The starting design is a 66-residue minibinder that lays two helices against a bacterial acylphosphatase.

Target sequence: MAMVRIQAIVRGRVQGVLFRDYTVKEAGRFGLSGWVRNREDGTVETEFQGDAEEVALMVNWLRQGSPLSQVTGVDTASAKVNPEESGFMVRY

Starting binder: SNEPLNEEEFAQTPLAALLQVGEVFPDGKIMREIVREVRSTIKGMSLADAQAAFEKIMARQKKKHQ

The predicted pose of the binder on its target:
């Protein structure tokens, strides 16, 4: 199966609520590679790649977010697959 | 022409449809069910046929889960 990659920008009360920690956990459950980081504008930015089904489920999870978060929006865009990438980590 | 999508085009096309499923059906179990149906149904179809099949699946699923 060919890989797909998505960049997502998550808006809302999404920093200081363990959002990045939960993102790492959920991406691991879906078998996705990529990264997540806090942006200075208060959003969370993430890129992830894998099978289209799991990528779509990951976007759906981002709309819900970590237990203490309040997600008000998720903007997505296609990104170029990095076939050598493995694992999922917090990026600074 | 109605040529089948190449492997890369095929992967990109279902993603847009699958993201739309999640927007309409945010419940994870329901979304997963419909995503599976969409993928299995459109396998091997042209883009035009896949889009038509997707629209039919979504209409039926909206009625089923209203």
């Amino acid at each position: 199966m060919a890989m797909v990659r998505i960049q997502a920008i998550v808006r809302g009360r999404v920093q200081g609520v363990l959002f990045r920690d939960y993102t790492v956990k959920e991406a691991g459950r879906f078998g996705l590679s990529g990264w997540v980081r806090n942006r200075e504008d208060g959003t969370v930015e993430t890129e992830f790649q894998g099978d289209a089904e799991e990528v779509a489920l990951m976007v759906n999870w981002l709309r819900q977010g970590s237990p203490l978060s309040q997600v008000t929006g998720v903007d997505t865009a296609s990104a170029k697959v990095n076939p050598e990438e493995s694992g999922f980590m917090v990026r600074y | 022409s109605n040529e089948p999508l190449n492997e890369e085009e095929f992967a990109q096309t279902p993603l847009a449809a699958l993201l739309q499923v999640g927007e309409v059906f945010p419940d994870g179990k329901i979304m997963r069910e419909i995503v599976r149906e969409v993928r299995s149904t459109i396998k091997g179809m042209s883009l035009a046929d896949a889009q038509a099949a997707f629209e039919k699946i979504m209409a039926r699923q909206k009625k089923k889960h209203q």

All structures and outcomes here are computed predictions, untested by experiment.

On the binder's first helix, Leu15, Leu18 and Leu19 cover a nonpolar patch formed by target Val4, Ile6, Ala52, Val55, Ala56 and Val59. On the second, Met31 rests against target Ala56, Leu57 and Asn60. Salt bridges flank this core, joining binder Glu23 to target Arg63, and binder Arg39 to target Asp51 and Glu53. Each step alters the current lead, the best design so far, and its swaps carry forward only if they improve on it.

Versus the starting design, leucine 19 to phenylalanine with glycine 22 to asparagine is predicted to bind far worse. Binder Leu19 sits against target Ala56 and Val59, while the variant finds no reliable placement. The ring may crowd this patch, though either swap could be responsible.

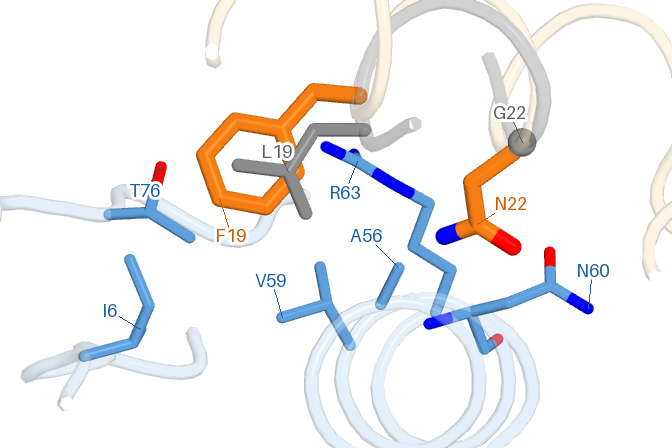
Leucine 19 to phenylalanine and glycine 22 to asparagine are overlaid on the earlier pose near target Ala56, Val59 and Asn60, with old side chains gray, new ones orange and target residues blue. Dashes in these pictures mark polar contacts in a single prediction; only those that persist from model to model count as bonds in the text.

With arginine 32 to proline in place, the binder is expected to fall far short of the current lead. The arginine only grazes target Phe30, Glu53 and Leu57, yet no convincing complex forms after the swap. Proline lacks a backbone amide hydrogen and probably disrupts the second helix.

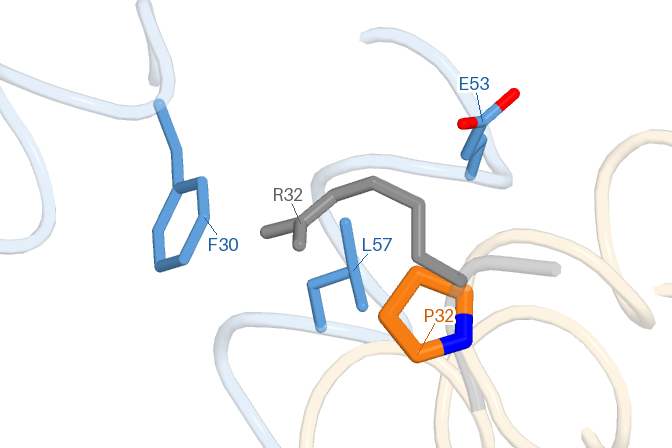
Arginine 32 to proline is overlaid on the earlier pose beside target Phe30, Glu53 and Leu57.

The prediction for glutamine 12 to phenylalanine with arginine 32 to asparagine is a large loss. Binder Gln12 has no lasting target contact and Arg32 only faint ones, so contacts do not explain why the placement becomes uncertain.

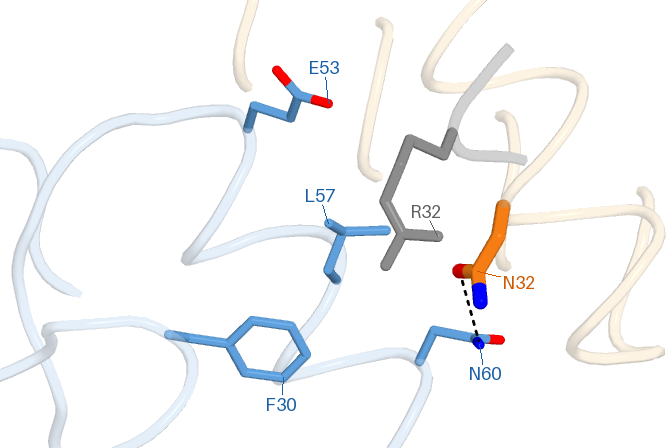
Arginine 32 to asparagine appears near target Phe30, Glu53 and Leu57.

Versus the current lead, glycine 28 to glutamate with valine 35 to alanine is predicted to bind far better. Where glycine merely brushes target Asn60, glutamate forms a salt bridge with target Arg29 and leans on Phe30. The smaller alanine eases away from target Glu53, which gains packing from binder Leu18 and a salt bridge from binder Arg32. The new charge pairs plausibly help, although neither swap is tested alone. Both carry forward.

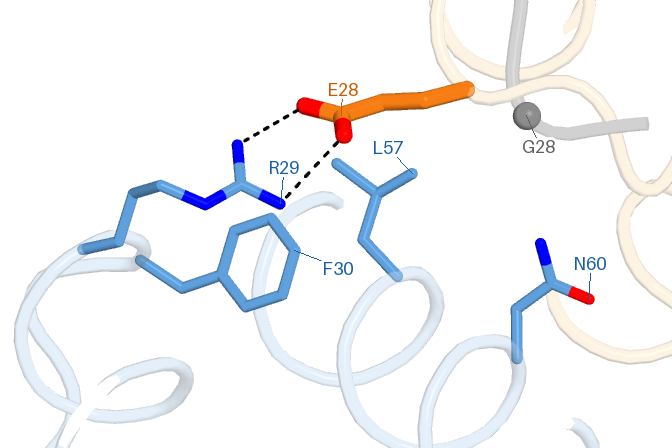
Glycine 28 to glutamate is shown with target Arg29, Phe30, Leu57 and Asn60.

With phenylalanine 25 to serine in place, the modelled binder greatly underperforms the new lead and has no dependable pose. This binder loop residue hardly reaches target Asn60, so its ring may matter by supporting the binder's own fold.

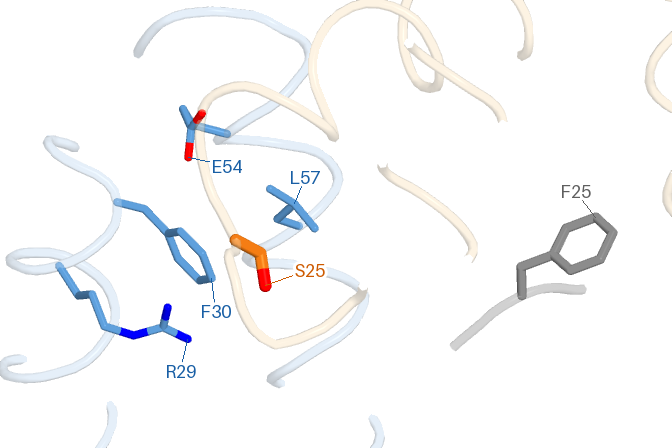
Phenylalanine 25 to serine is overlaid on the earlier pose, with target Arg29, Phe30, Glu54 and Leu57.

The computed result for leucine 15 to histidine with glutamate 28 to aspartate is a loss. The leucine nestles among target Val4, Ile6, Ala52, Val55 and Ala56, and the glutamate pairs with target Arg29. Neither replacement keeps a steady contact, and the binder sits differently. Histidine may be too polar, aspartate too short, or both.

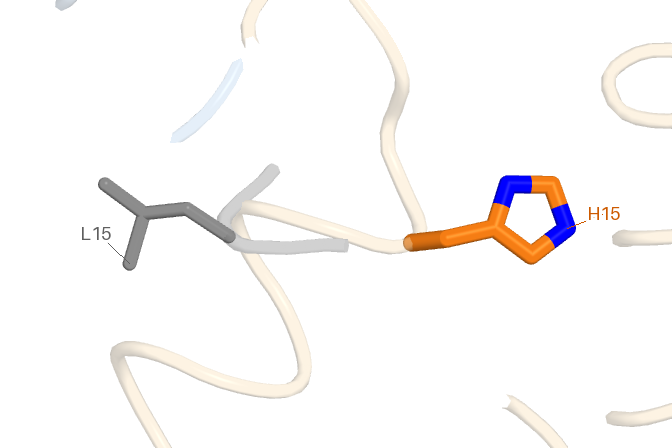
Leucine 15 to histidine is shown with the old binder laid onto the new pose and no target residue near enough to draw.

Against the current lead, methionine 31 to glutamine is predicted to bind worse. Glutamine stays on target Leu57 and hydrogen-bonds to Asn60, but leaves Ala56, while binder Arg36 loses its salt bridge to target Glu53. A new hydrogen bond apparently does not repay these losses.

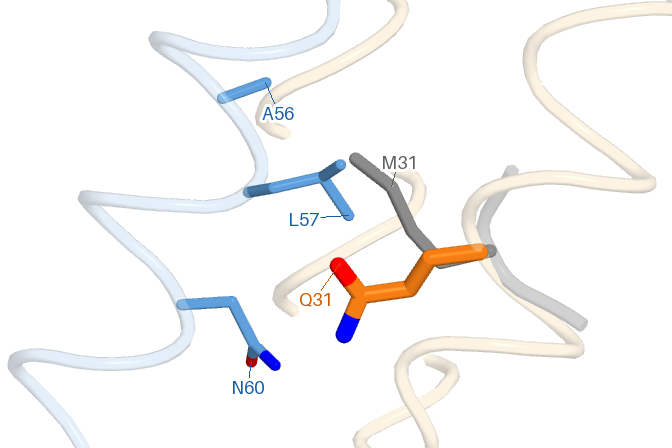
Methionine 31 to glutamine appears beside target Ala56, Leu57 and Asn60.

With phenylalanine 25 to glutamine and glutamate 28 to glutamine, the binder is expected to trail the current lead by a wide margin. No trustworthy pose emerges. This step removes both the loop's ring and the charge facing target Arg29, and the earlier serine result suggests that losing the ring could suffice.

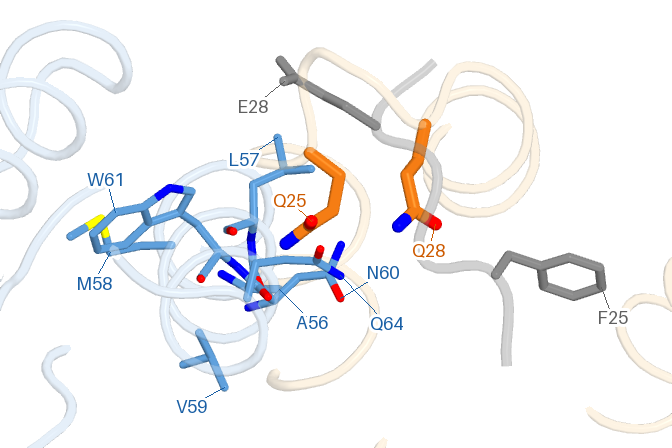
Phenylalanine 25 to glutamine and glutamate 28 to glutamine are overlaid on the earlier pose near target Leu57, Asn60 and Trp61.

The prediction for leucine 18 to isoleucine is a loss. Contact moves from target Ala52 and Glu53 to Ala56 as the binder shifts. The side chains are equal in size, so branching next to the backbone may be the difficulty.

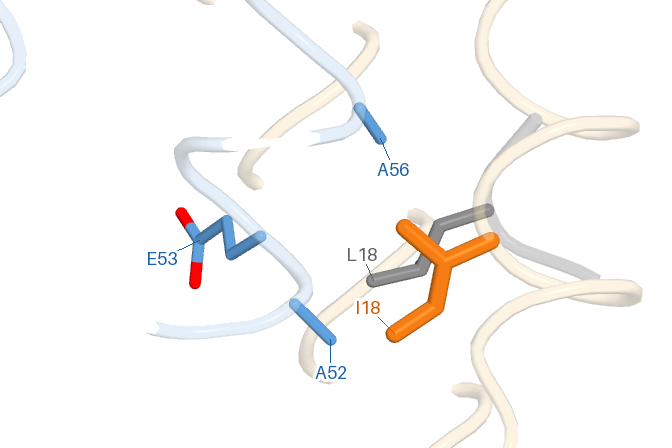
Leucine 18 to isoleucine is shown with target Ala52, Glu53 and Ala56.

Versus the current lead, glutamate 28 to tryptophan is predicted to bind far worse. Tryptophan gives up target Arg29 and Phe30 and only skims Leu57 and Asn60. Binder Arg32 also loses its salt bridge to target Glu54. This single swap suggests that bulk cannot replace a well-placed negative charge.

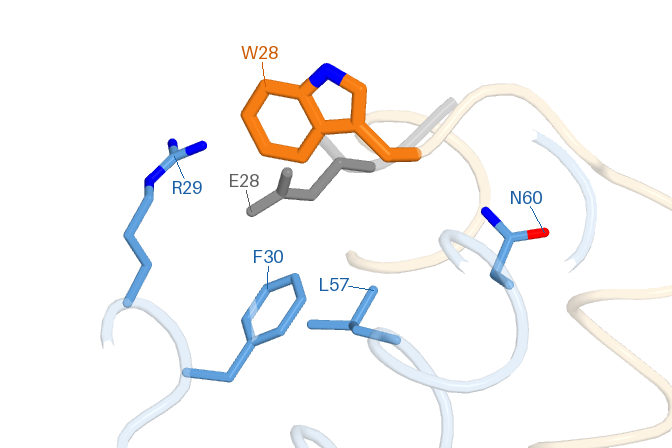
Glutamate 28 to tryptophan appears among target Arg29, Phe30, Leu57 and Asn60.

With leucine 15 to isoleucine and arginine 32 to phenylalanine in place, the modelled binder falls far behind the current lead. Isoleucine retains the nonpolar patch except for target Val4. Phenylalanine keeps target Leu57 but cannot form arginine's salt bridges to Glu53 and Glu54. Binder Arg36 loses its bridge too, although Arg39 settles against target Glu53. Lost charge pairing is a likely cause, but the swaps' effects cannot be separated.

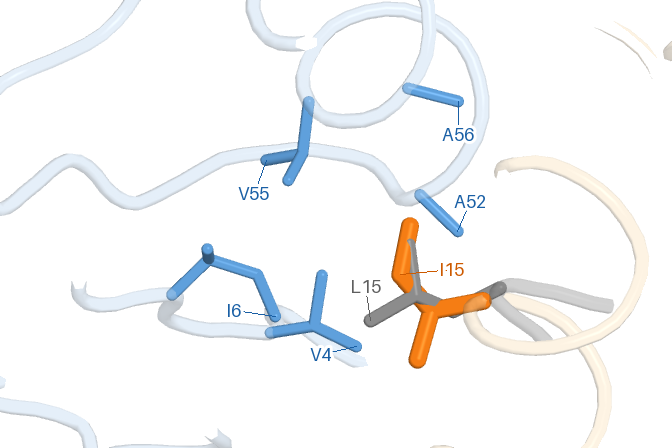
Leucine 15 to isoleucine is shown with target Val4, Ile6, Ala52, Val55 and Ala56.

The computed result for proline 14 to leucine is a large gain. Proline makes no steady contact, whereas leucine reaches target Ala52. Binder Glu7 now lies against target Met1 and Ala2, hydrogen-bonding to the latter's backbone, while binder Leu18 releases target Ala52 and binder Glu28 leaves target Phe30. Besides adding nonpolar contact, the swap may make the first helix more regular. It carries forward.

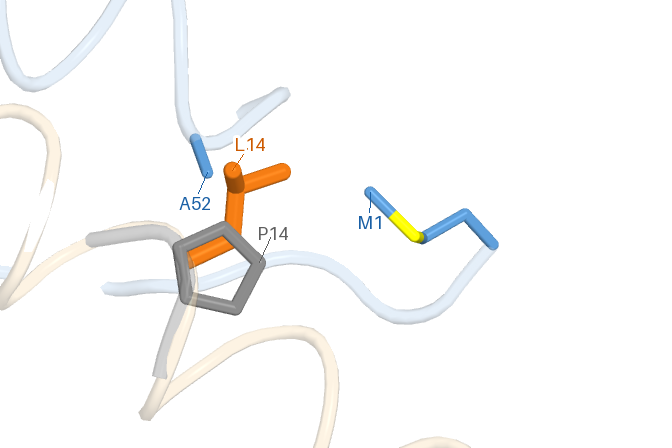
Proline 14 to leucine appears near target Met1 and Ala52.

Versus this new lead, leucine 18 to alanine is predicted to bind about equally well. Alanine drops the packing against target Glu53 and scarcely meets Ala56, while other contacts come and go. With binder Leu14 covering target Ala52, a large side chain here may be dispensable.

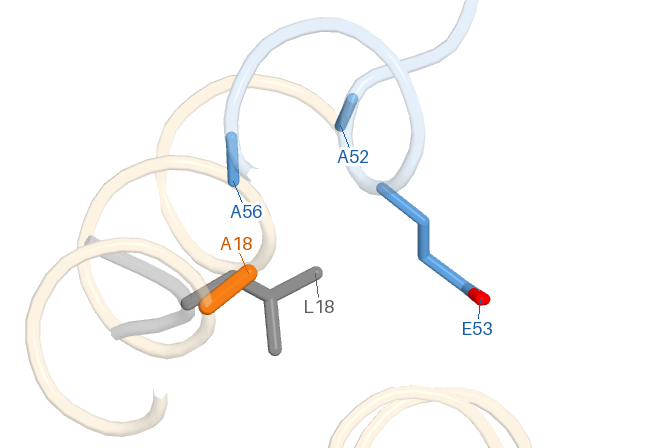
Leucine 18 to alanine is shown beside target Ala52, Glu53 and Ala56.

With alanine 11 to valine and alanine 35 to tyrosine, the binder is expected to underperform the current lead. Valine still touches target Ala2, and tyrosine spreads from target Glu53 onto Ala56 and Leu57. However, binder Glu7, Leu15 and Gly22 lose contacts with target Met1, Val55 and Asn60, respectively. Added bulk may disturb how the first helix sits.

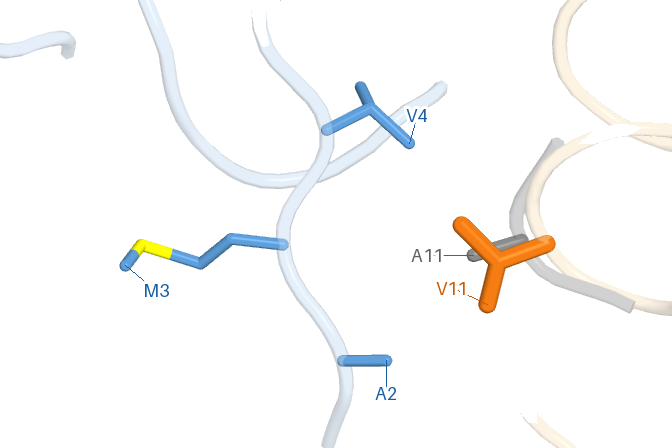
Alanine 11 to valine appears with target Ala2, Met3 and Val4.

The prediction for leucine 18 to tyrosine with glycine 22 to threonine is essentially no change. Tyrosine keeps target Glu53 and adds Ala52. Threonine trades glycine's backbone hydrogen bond to target Asn60 for packing against Ala56 and Asn60 and a hydrogen bond to Arg63. Losses elsewhere, including binder Leu14's contact with target Ala52, may offset these additions.

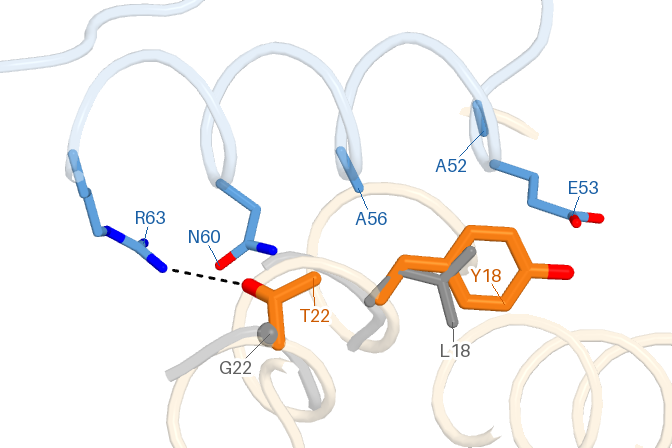
Leucine 18 to tyrosine and glycine 22 to threonine are shown with target Ala52, Glu53, Asn60 and Arg63.

Against the current lead, glutamate 7 to aspartate with glycine 22 to arginine is predicted to bind about as well. The shorter aspartate loses most of the hold on target Met1 and Ala2. Arginine replaces glycine's hydrogen bond with packing along target Val59, Asn60 and Arg63, but brings positive charges together. These effects may roughly cancel.

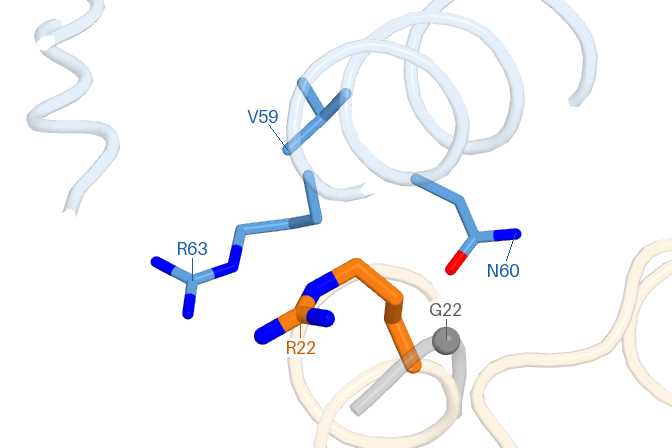
Glycine 22 to arginine appears beside target Val59, Asn60 and Arg63.

With glycine 22 to aspartate and alanine 35 to asparagine in place, the modelled binder underperforms the current lead. Aspartate hydrogen-bonds to target Asn60 and pairs with Arg63, and asparagine stays on target Glu53. Yet binder Glu28 leaves target Leu57, and binder Met31 leaves target Ala56. The lost packing may outweigh the new salt bridge.

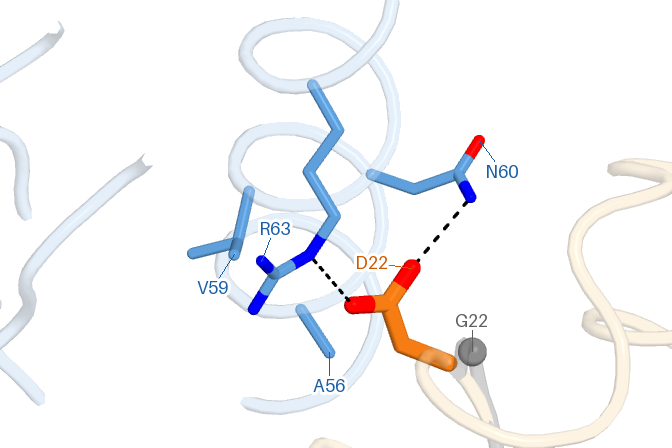
Glycine 22 to aspartate is shown with target Ala56, Val59, Asn60 and Arg63.

The best design overall combines proline 14 to leucine, glycine 28 to glutamate and valine 35 to alanine. It is predicted to bind far better than the start, with a confidently modelled interface.

Final binder: SNEPLNEEEFAQTLLAALLQVGEVFPDEKIMREIAREVRSTIKGMSLADAQAAFEKIMARQKKKHQ

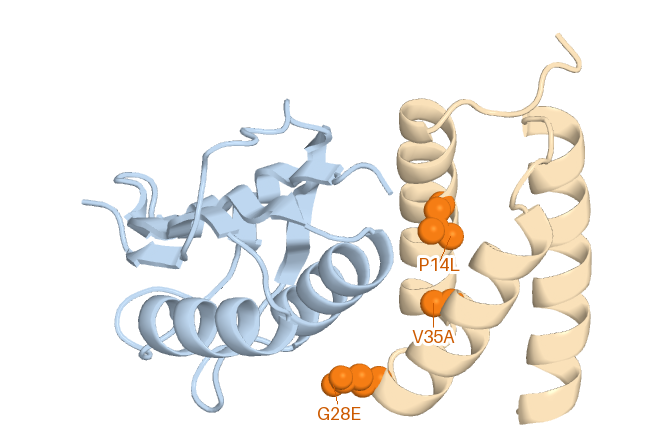
The final complex shows the target in pale blue and the binder in pale orange, with side chains that differ from the start as orange spheres.

For this target, the predictions favor a nonpolar core ringed by complementary charges. Binder Leu14, Leu15, Leu19 and Met31 cover the patch stretching from target Val4 and Ile6 across the helix bearing Ala52 and Val59. Around it, they favor binder glutamates at 23 and 28 facing target Arg63 and Arg29, and binder arginines at 32, 36 and 39 facing the target's acidic cluster of Asp51, Glu53 and Glu54. They also favor keeping binder Phe25 and, less certainly, a small residue at 35. Binder positions 18 and 22 tolerate several side chains without clear benefit, though isoleucine at 18 fares worse. The changes to avoid are proline at helical positions 14 and 32, polar residues in the core or at 25, and aromatic rings in place of the charges at 28 and 32.